Designing a helical minibinder against a Eubacteriales AP endonuclease

This site on the AP endonuclease from Eubacteriales poses a mixed chemical problem. Its helices present hydrophobic side chains among many acidic ones, so a binder has to cover greasy surface while accommodating charges that are costly to take out of water.

Target sequence: MIINGVELECDVLDVATLKTIQKESERVANIEKEIAPIQDEIEQIEAMCHIIFDFFNHIFGEGTAKKLFGDKVSLALCMDAFESFMKQKAEQEETFQKRAEKYSGNRSQRRKKA

Starting minibinder, 88 residues: VEELKKMFKELAERAKKSSSIMLIIPIFRLAVSAFLELNKIRQSDDHEDDDEREERIEELKELMRRLFKLIYRILRKIEEEREADDDQ

In silico complex, binder last:
Amino acid sequence: MIINGVELECDVLDVATLKTIQKESERVANIEKEIAPIQDEIEQIEAMCHIIFDFFNHIFGEGTAKKLFGDKVSLALCMDAFESFMKQKAEQEETFQKRAEKYSGNRSQRRKKA
Amino acid sequence: VEELKKMFKELAERAKKSSSIMLIIPIFRLAVSAFLELNKIRQSDDHEDDDEREERIEELKELMRRLFKLIYRILRKIEEEREADDDQ
């Protein structure tokens, strides 16, 4: 998958990867607990960005956030990357499912070959 | 999915009244919750009808799109307010 111009490997059929995505998504869904004690708006932005950096580093490996964002701490870039990841993961799963349905309709062709 | 749609409407109304970064936190949380629900549907074998499953998937994808659109609208409003301050 390509996020912010960076090619990242995501195996949507790998159970370990899916479990990691689930766990990290649940952690991010609790983001307000990590942000709640922070009163400064700029510090809130930084904390949100670092939570998203950790999300990508935990799923794709150490150094991924550096590849995606460089040295920038930008909430807009982090939102772009997260949205792109969510969309592409959902689209990859949908595309795989549709290709499997097409191949199911072509079972007679596979039988000819066998 | 209906609960997520209800929460989206509440956050959208709050976003009309305010351009605070604090609104992005619950909106983003809701987008991640929709993503989590989408993942559960694709991982679950709950014997749901294929047409009903696809409708739920499309509803969740649309909800995620709208939530990020709302996030970007808030970010744009914040940037516009900062530009107005600079223009004085």

Every structure and binding outcome described here was predicted by computation, and none was measured. The binder met the target with its helices 2 and 3. Each variant was made from the best design so far, called the template, and all mutations are in the binder.

1. F28E, F35W and Q43G were made together in helix 2. F28 lay among target V28, I31, M48, I52, M79 and F82, F35 rested against target I21, F85, M86 and K89, and Q43 had no consistent partner. The variant was predicted to bind far worse and could not be placed reliably on the target. Burying a carboxylate in a hydrophobic pocket is a likely cause, although the other mutations may have contributed.

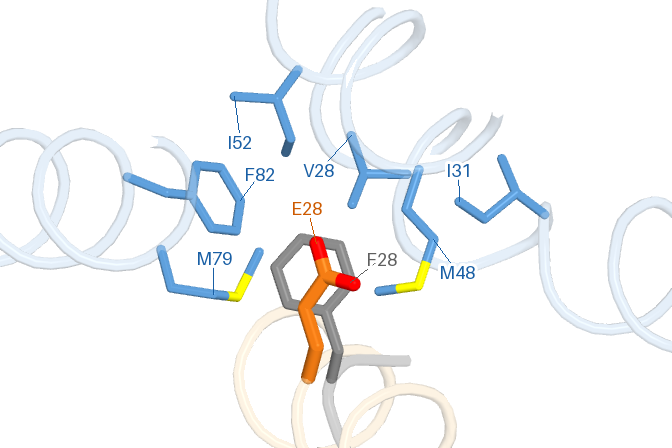
Binder F28E, with the old side chain in gray, the new one in orange, and target V28, I31, M48, I52, M79 and F82 in blue. Only one of the repeated predictions is pictured each time, with dashes for its possible hydrogen bonds; the text goes by what most predictions agree on, which may be fewer bonds.

2. I25N, V32F and F68D spanned both interface helices. I25 touched target E32, I35 and M48; V32 met target S25, V28, A29 and F82; and F68 covered target M79, E83 and M86. Predicted binding was much weaker, with no dependable binding mode. Polar groups probably suited these packing sites poorly, and phenylalanine may have crowded the valine's space.

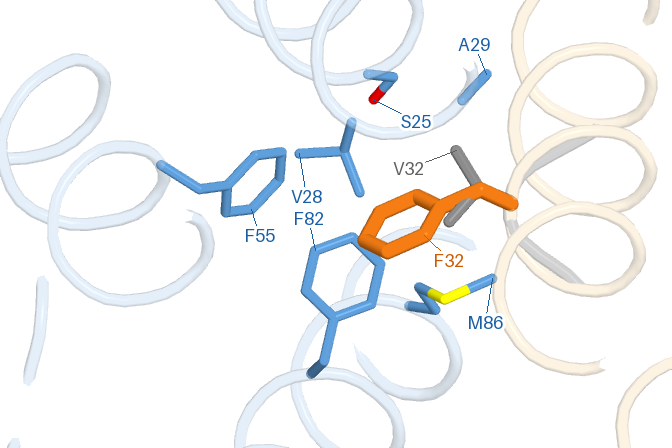
Binder V32F, laid onto the earlier design's pose, with target S25, V28, A29 and F82.

3. L38Y replaced a helix 2 leucine that only grazed target A90. The mutation was predicted to be beneficial, and this variant became the template. Y38 packed against target A90 and hydrogen-bonded to target E93, suggesting that the longer side chain reached both a surface and a polar partner that leucine could not use.

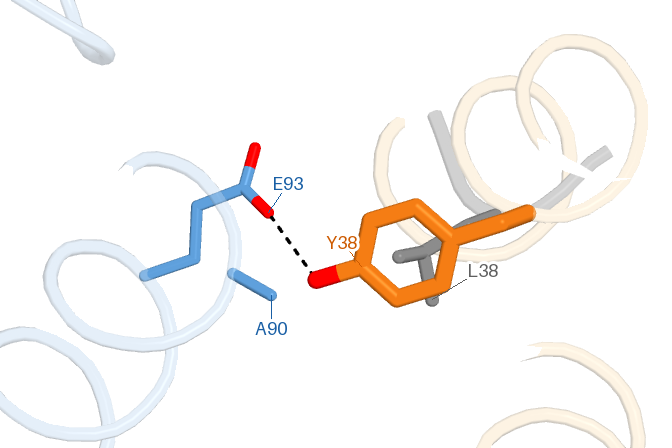
Binder L38Y beside target A90 and E93.

4. R42K was paired with L75Y. In helix 2, R42 lay against target E93, formed a salt bridge with it and hydrogen-bonded to target Q97, while L75 in helix 3 touched target A76. The pair was predicted to bind worse. K42 kept the hydrogen bond but lost target E93, whereas Y75 still met target A76. The missing salt bridge may explain this, though binder I24 and I71 also lost packing.

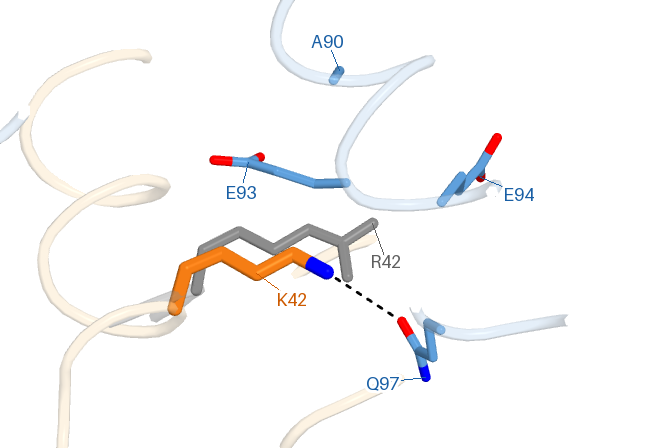
Binder R42K with target A90, E93, E94 and Q97.

5. M22R changed a helix 2 methionine that brushed target Q44. It was predicted to be neutral and was not kept. R22 leaned on target Q44 and hydrogen-bonded to the backbone of target A36 and I38. At the interface edge, such bonds may do little more than replace bonds to water.

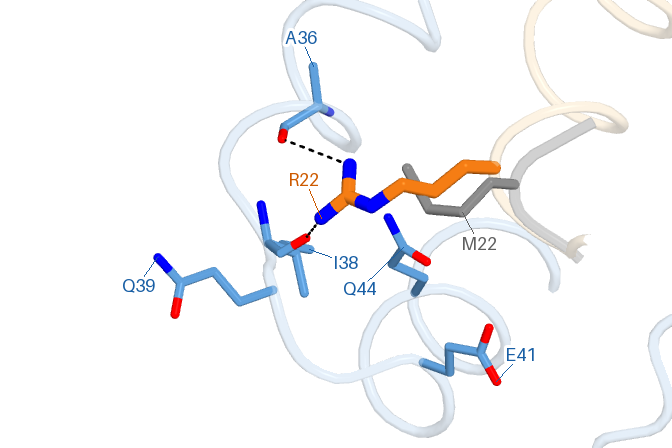
Binder M22R near target A36, I38 and Q44.

6. P26A and Q43Y both fell in helix 2, where P26 had no regular target contact and Q43 skimmed target L18 and Q22. Predicted to bind more tightly, this variant became the template. Y43 packed against target L18 and E93 and hydrogen-bonded to the latter, while A26 just reached target E32. The new ring could be responsible, but removing a proline may also have steadied the helix.

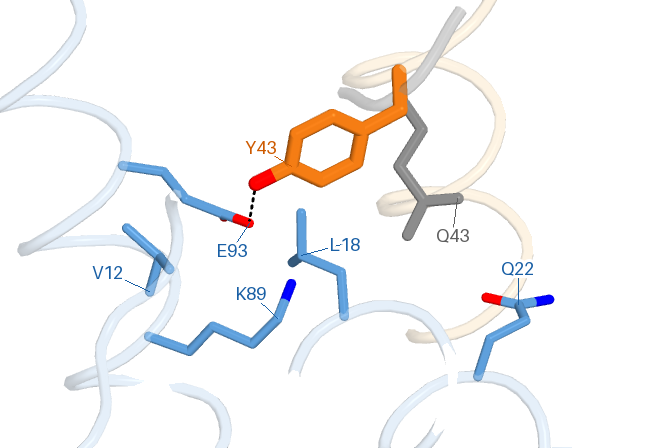
Binder Q43Y with target L18, Q22, K89 and E93.

7. M22R was tried on the new template, in which M22 rested against target Q44. Predicted binding hardly changed, and the template stayed. R22 exchanged that packing for a hydrogen bond to the backbone of target I38, apparently an even trade.

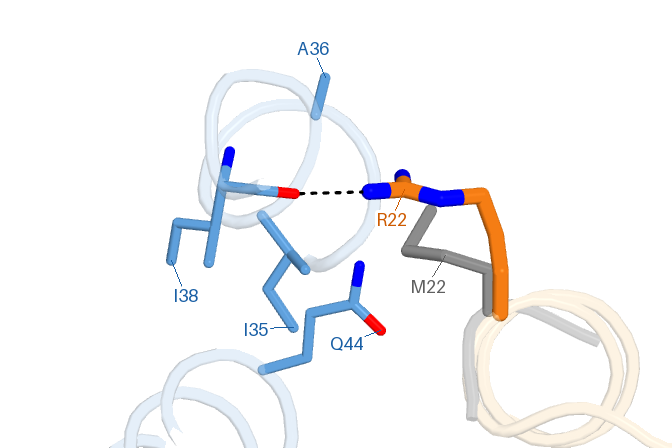
Binder M22R with target I35, A36, I38 and Q44.

8. Y38W enlarged the ring that lay on target A90 and E93 and hydrogen-bonded to that glutamate. The mutation was predicted to be deleterious. W38 touched target K89, A90 and E93 but made no hydrogen bond. Tyrosine thus outperformed both leucine and tryptophan, which suggests that its hydroxyl mattered more than extra bulk.

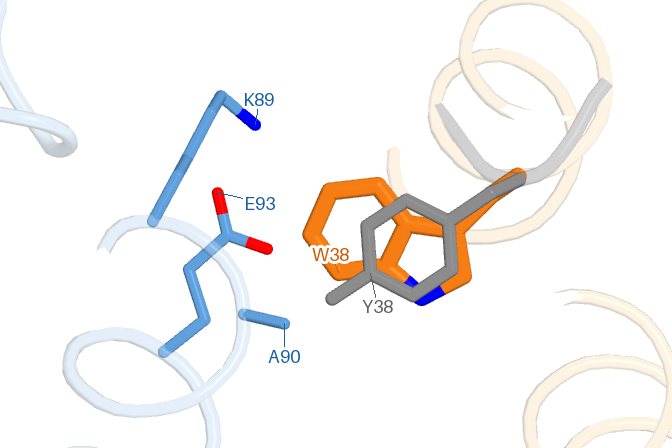
Binder Y38W against target K89, A90 and E93.

9. N39E came with L75I. N39 in helix 2 hydrogen-bonded to target K89, and binder L75 contacted target L75 and A76. This variant was predicted to bind more weakly. E39 formed a salt bridge with target K89 but sat close to the negative target E93, which lost its hydrogen bond from binder Y38. I75 made only glancing contacts. Charge repulsion plausibly outweighed the new ion pair.

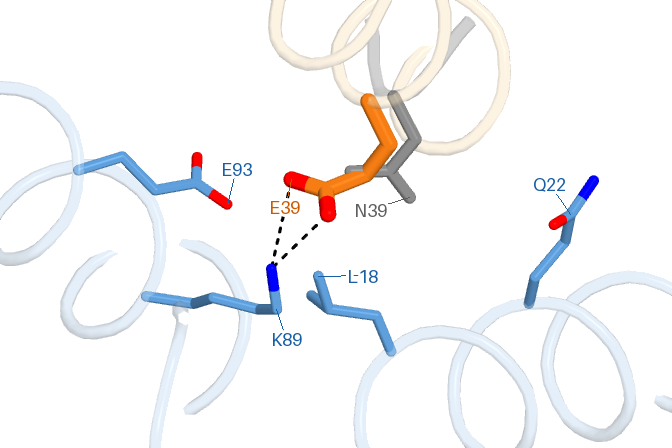
Binder N39E with target L18, Q22, K89 and E93.

10. I21L in helix 2 was combined with K61Y and M64I in helix 3. I21 touched target E41, Q44 and I45, K61 formed a salt bridge with target E94, and M64 lay on target M86. The combination was predicted to bind worse. L21 kept the same partners, Y61 moved to target K87 and A90, and I64 scarcely reached target M86. Loss of the salt bridge is one possible cause, alongside packing lost at binder M22, I24 and F28.

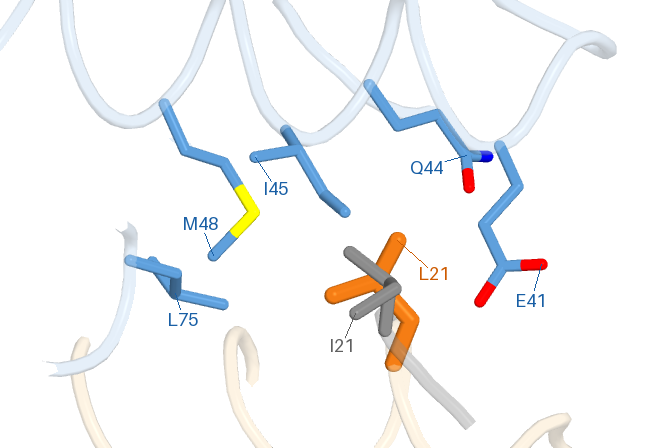
Binder I21L among target E41, Q44 and I45.

11. M22Q, R29K and E58Y were introduced together. M22 touched target Q44, R29 in helix 2 lay along target A29 and formed a salt bridge with target E32, and E58 in helix 3 sat near the like-charged target E94. The set was predicted to be neutral and was dropped. Q22 hydrogen-bonded to target Q44, K29 preserved the salt bridge, and Y58 found no lasting partner. Removing the apparent repulsion brought no net gain in this combination.

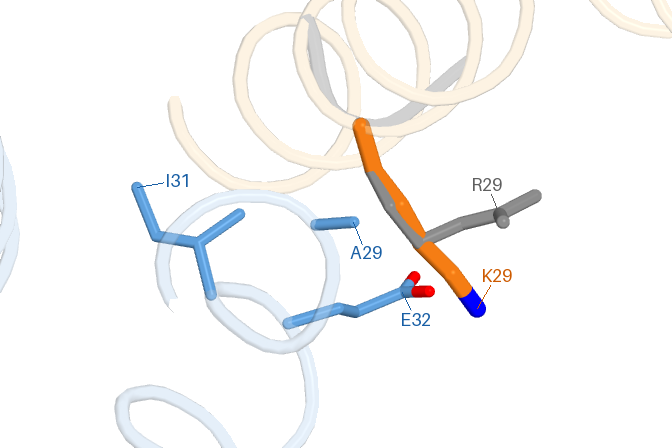
Binder R29K beside target A29, I31 and E32.

12. F28G and I71N changed the ring in the pocket around target V28, I31 and F82 and a helix 3 isoleucine resting on target M79. Binding was predicted to be far worse. Both new residues made only faint contact with target M79, and binder Y72 lost its hold on target M79 and E83. An emptied pocket is a likely explanation, and glycine may also have loosened the helix.

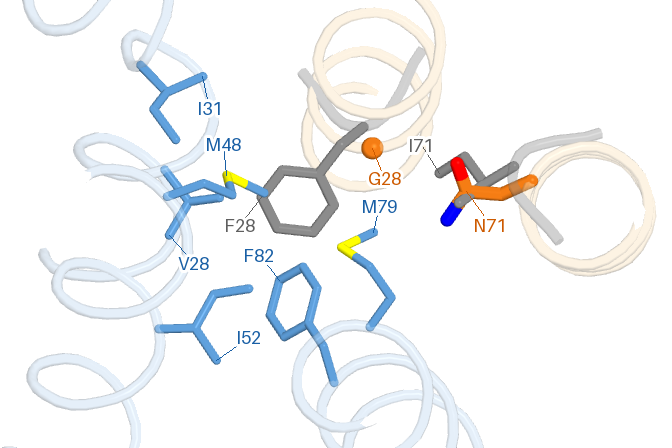
Binder F28G and I71N with target V28, I31, M48, I52, M79 and F82.

13. Y72R replaced a helix 3 tyrosine that lay on target M79 and D80 and hydrogen-bonded to target E83 and the M79 backbone. The variant was predicted to bind about as well as the template, which was retained. R72 formed a salt bridge with target E83, perhaps making up for the ring's contacts.

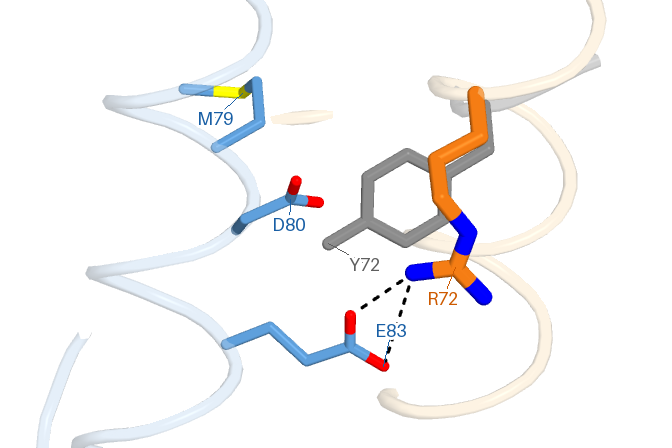
Binder Y72R with target M79, D80 and E83.

14. F35S, L36Q and L75K were tested as a set. F35 contacted target I21, F85, M86 and K89, its neighbor L36 met target S25 and E26, and binder L75 met target L75 and A76. The set was predicted to be strongly deleterious, and no trustworthy complex emerged. Making all three polar probably removed too much hydrophobic surface, though their separate shares are unknown.

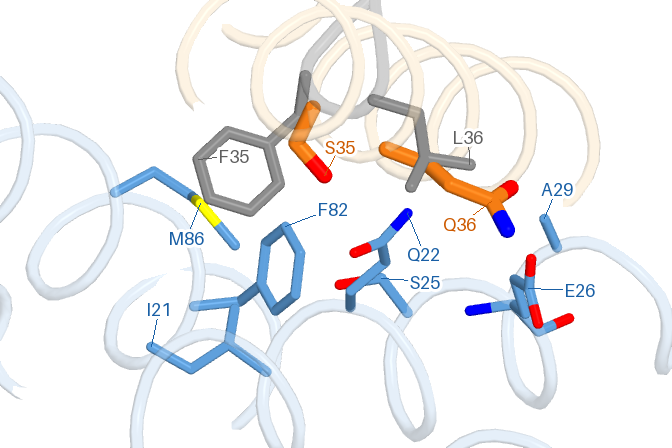
Binder F35S and L36Q with target I21, S25, E26 and M86.

15. L75I alone altered the leucine touching target L75 and A76. Its predicted effect was neutral, so leucine stayed. I75 kept target L75 and let go of target A76. This tolerance points toward N39E as the main liability in variant 9.

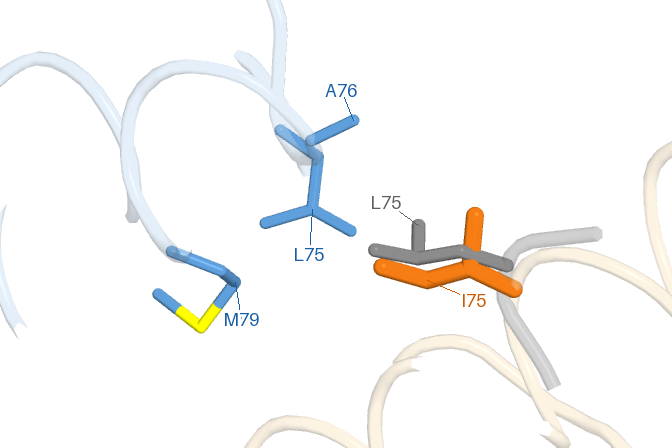
Binder L75I near target L75, A76 and M79.

16. D51E lengthened a helix 3 aspartate in marginal contact with target K112. No real change in binding was predicted, and it was not adopted. E51 had no persistent partner, as might be expected outside the main interface.

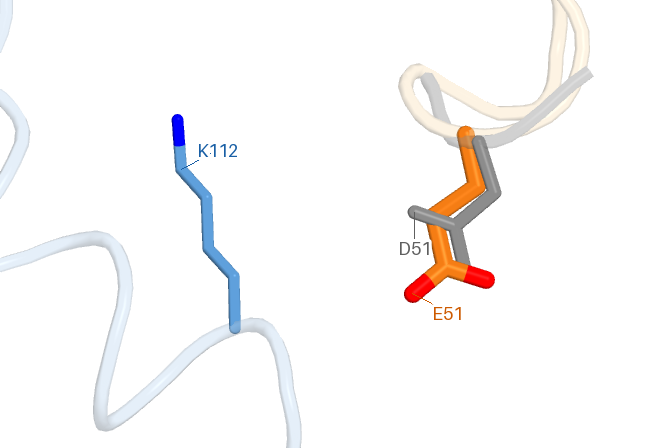
Binder D51E and target K112.

17. M22R, I25A and R29A clustered in helix 2. M22 touched target Q44, I25 touched target E32, I35 and M48, and R29 lay on target A29 and paired with target E32. The variant was predicted to bind better and became the template. R22 hydrogen-bonded to the backbone of target A36 and I38, A25 kept the isoleucine's partners, and binder A29 gave up the salt bridge. Since M22R alone had been neutral, the alanines probably contributed, perhaps through helix stability or a closer fit. The contacts themselves do not explain the gain.

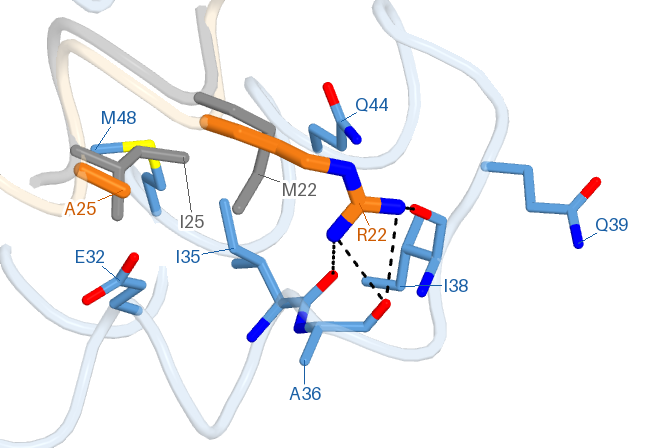
Binder I25A and M22R with target E32, I35, A36, I38 and M48.

18. F28I was joined by N39Y and K61A. F28 sat among target V28, I31, I52, M79 and F82, N39 hydrogen-bonded to target K89, and K61 paired with target E94. Much weaker binding was predicted. I28 reached only target I31 and M79, Y39 lay against target L18, I21 and K89 without the hydrogen bond, and A61 lost the salt bridge. A poorly filled pocket and the missing polar contacts could each have played a part.

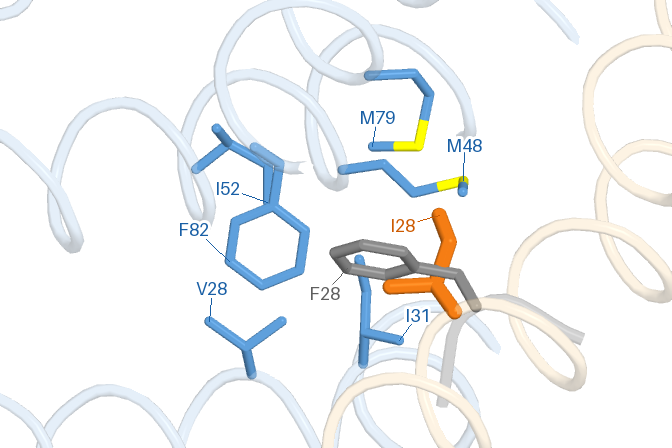
Binder F28I among target V28, I31, I52, M79 and F82.

19. F28L was combined with M64I and Y72R. F28 occupied the same pocket, M64 touched target M86, and Y72 lay on target M79 while hydrogen-bonding to target E83 and the D80 backbone. The result was predicted to be neutral, leaving the template in place. L28 retained target V28, I31, M79 and F82, I64 grazed target M86, and R72 formed a salt bridge with target E83. Leucine seemed to span the pocket better than isoleucine, which branches nearer the backbone.

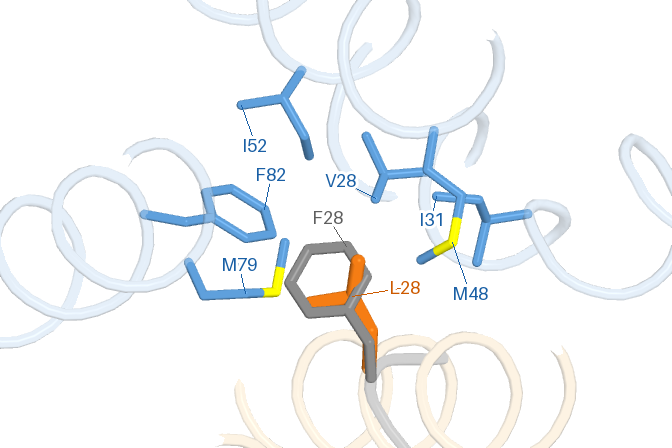
Binder F28L among target V28, I31, I52, M79 and F82.

The best design overall was variant 17, which carried M22R, I25A, P26A, R29A, L38Y and Q43Y. It was predicted to bind far better than the starting design, with a confidently modelled interface.

Final sequence: VEELKKMFKELAERAKKSSSIRLIAAIFALAVSAFLEYNKIRYSDDHEDDDEREERIEELKELMRRLFKLIYRILRKIEEEREADDDQ

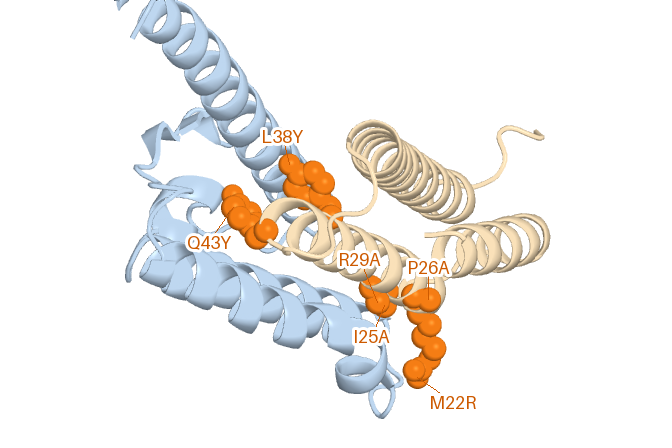
The final complex, with the target in pale blue, the binder in pale orange and side chains that differ from the start as orange spheres.

For this target, the predictions favor a hydrophobic core of binder F28, V32, F35 and L36, supported by F68 and I71. Position 28 appears to need a large nonpolar side chain that reaches target V28 and F82, either phenylalanine or leucine. Every variant that put a polar residue or glycine into this core was predicted to bind far worse, although each carried several mutations.

Around target E93, the predictions favor hydrogen-bond donors that also pack. The evidence is clearest for binder Y38, with support from combined mutations for Y43 and R42. They also favor keeping binder N39 beside target K89 and binder K61 beside target E94, and alanines at 25, 26 and 29 belonged to improved variants. Binder positions 22, 51, 72 and 75 each tolerated an alternative. The changes to avoid, on these predictions, are an underfilled or charged pocket at 28, tryptophan at 38 and an acidic side chain next to target E93.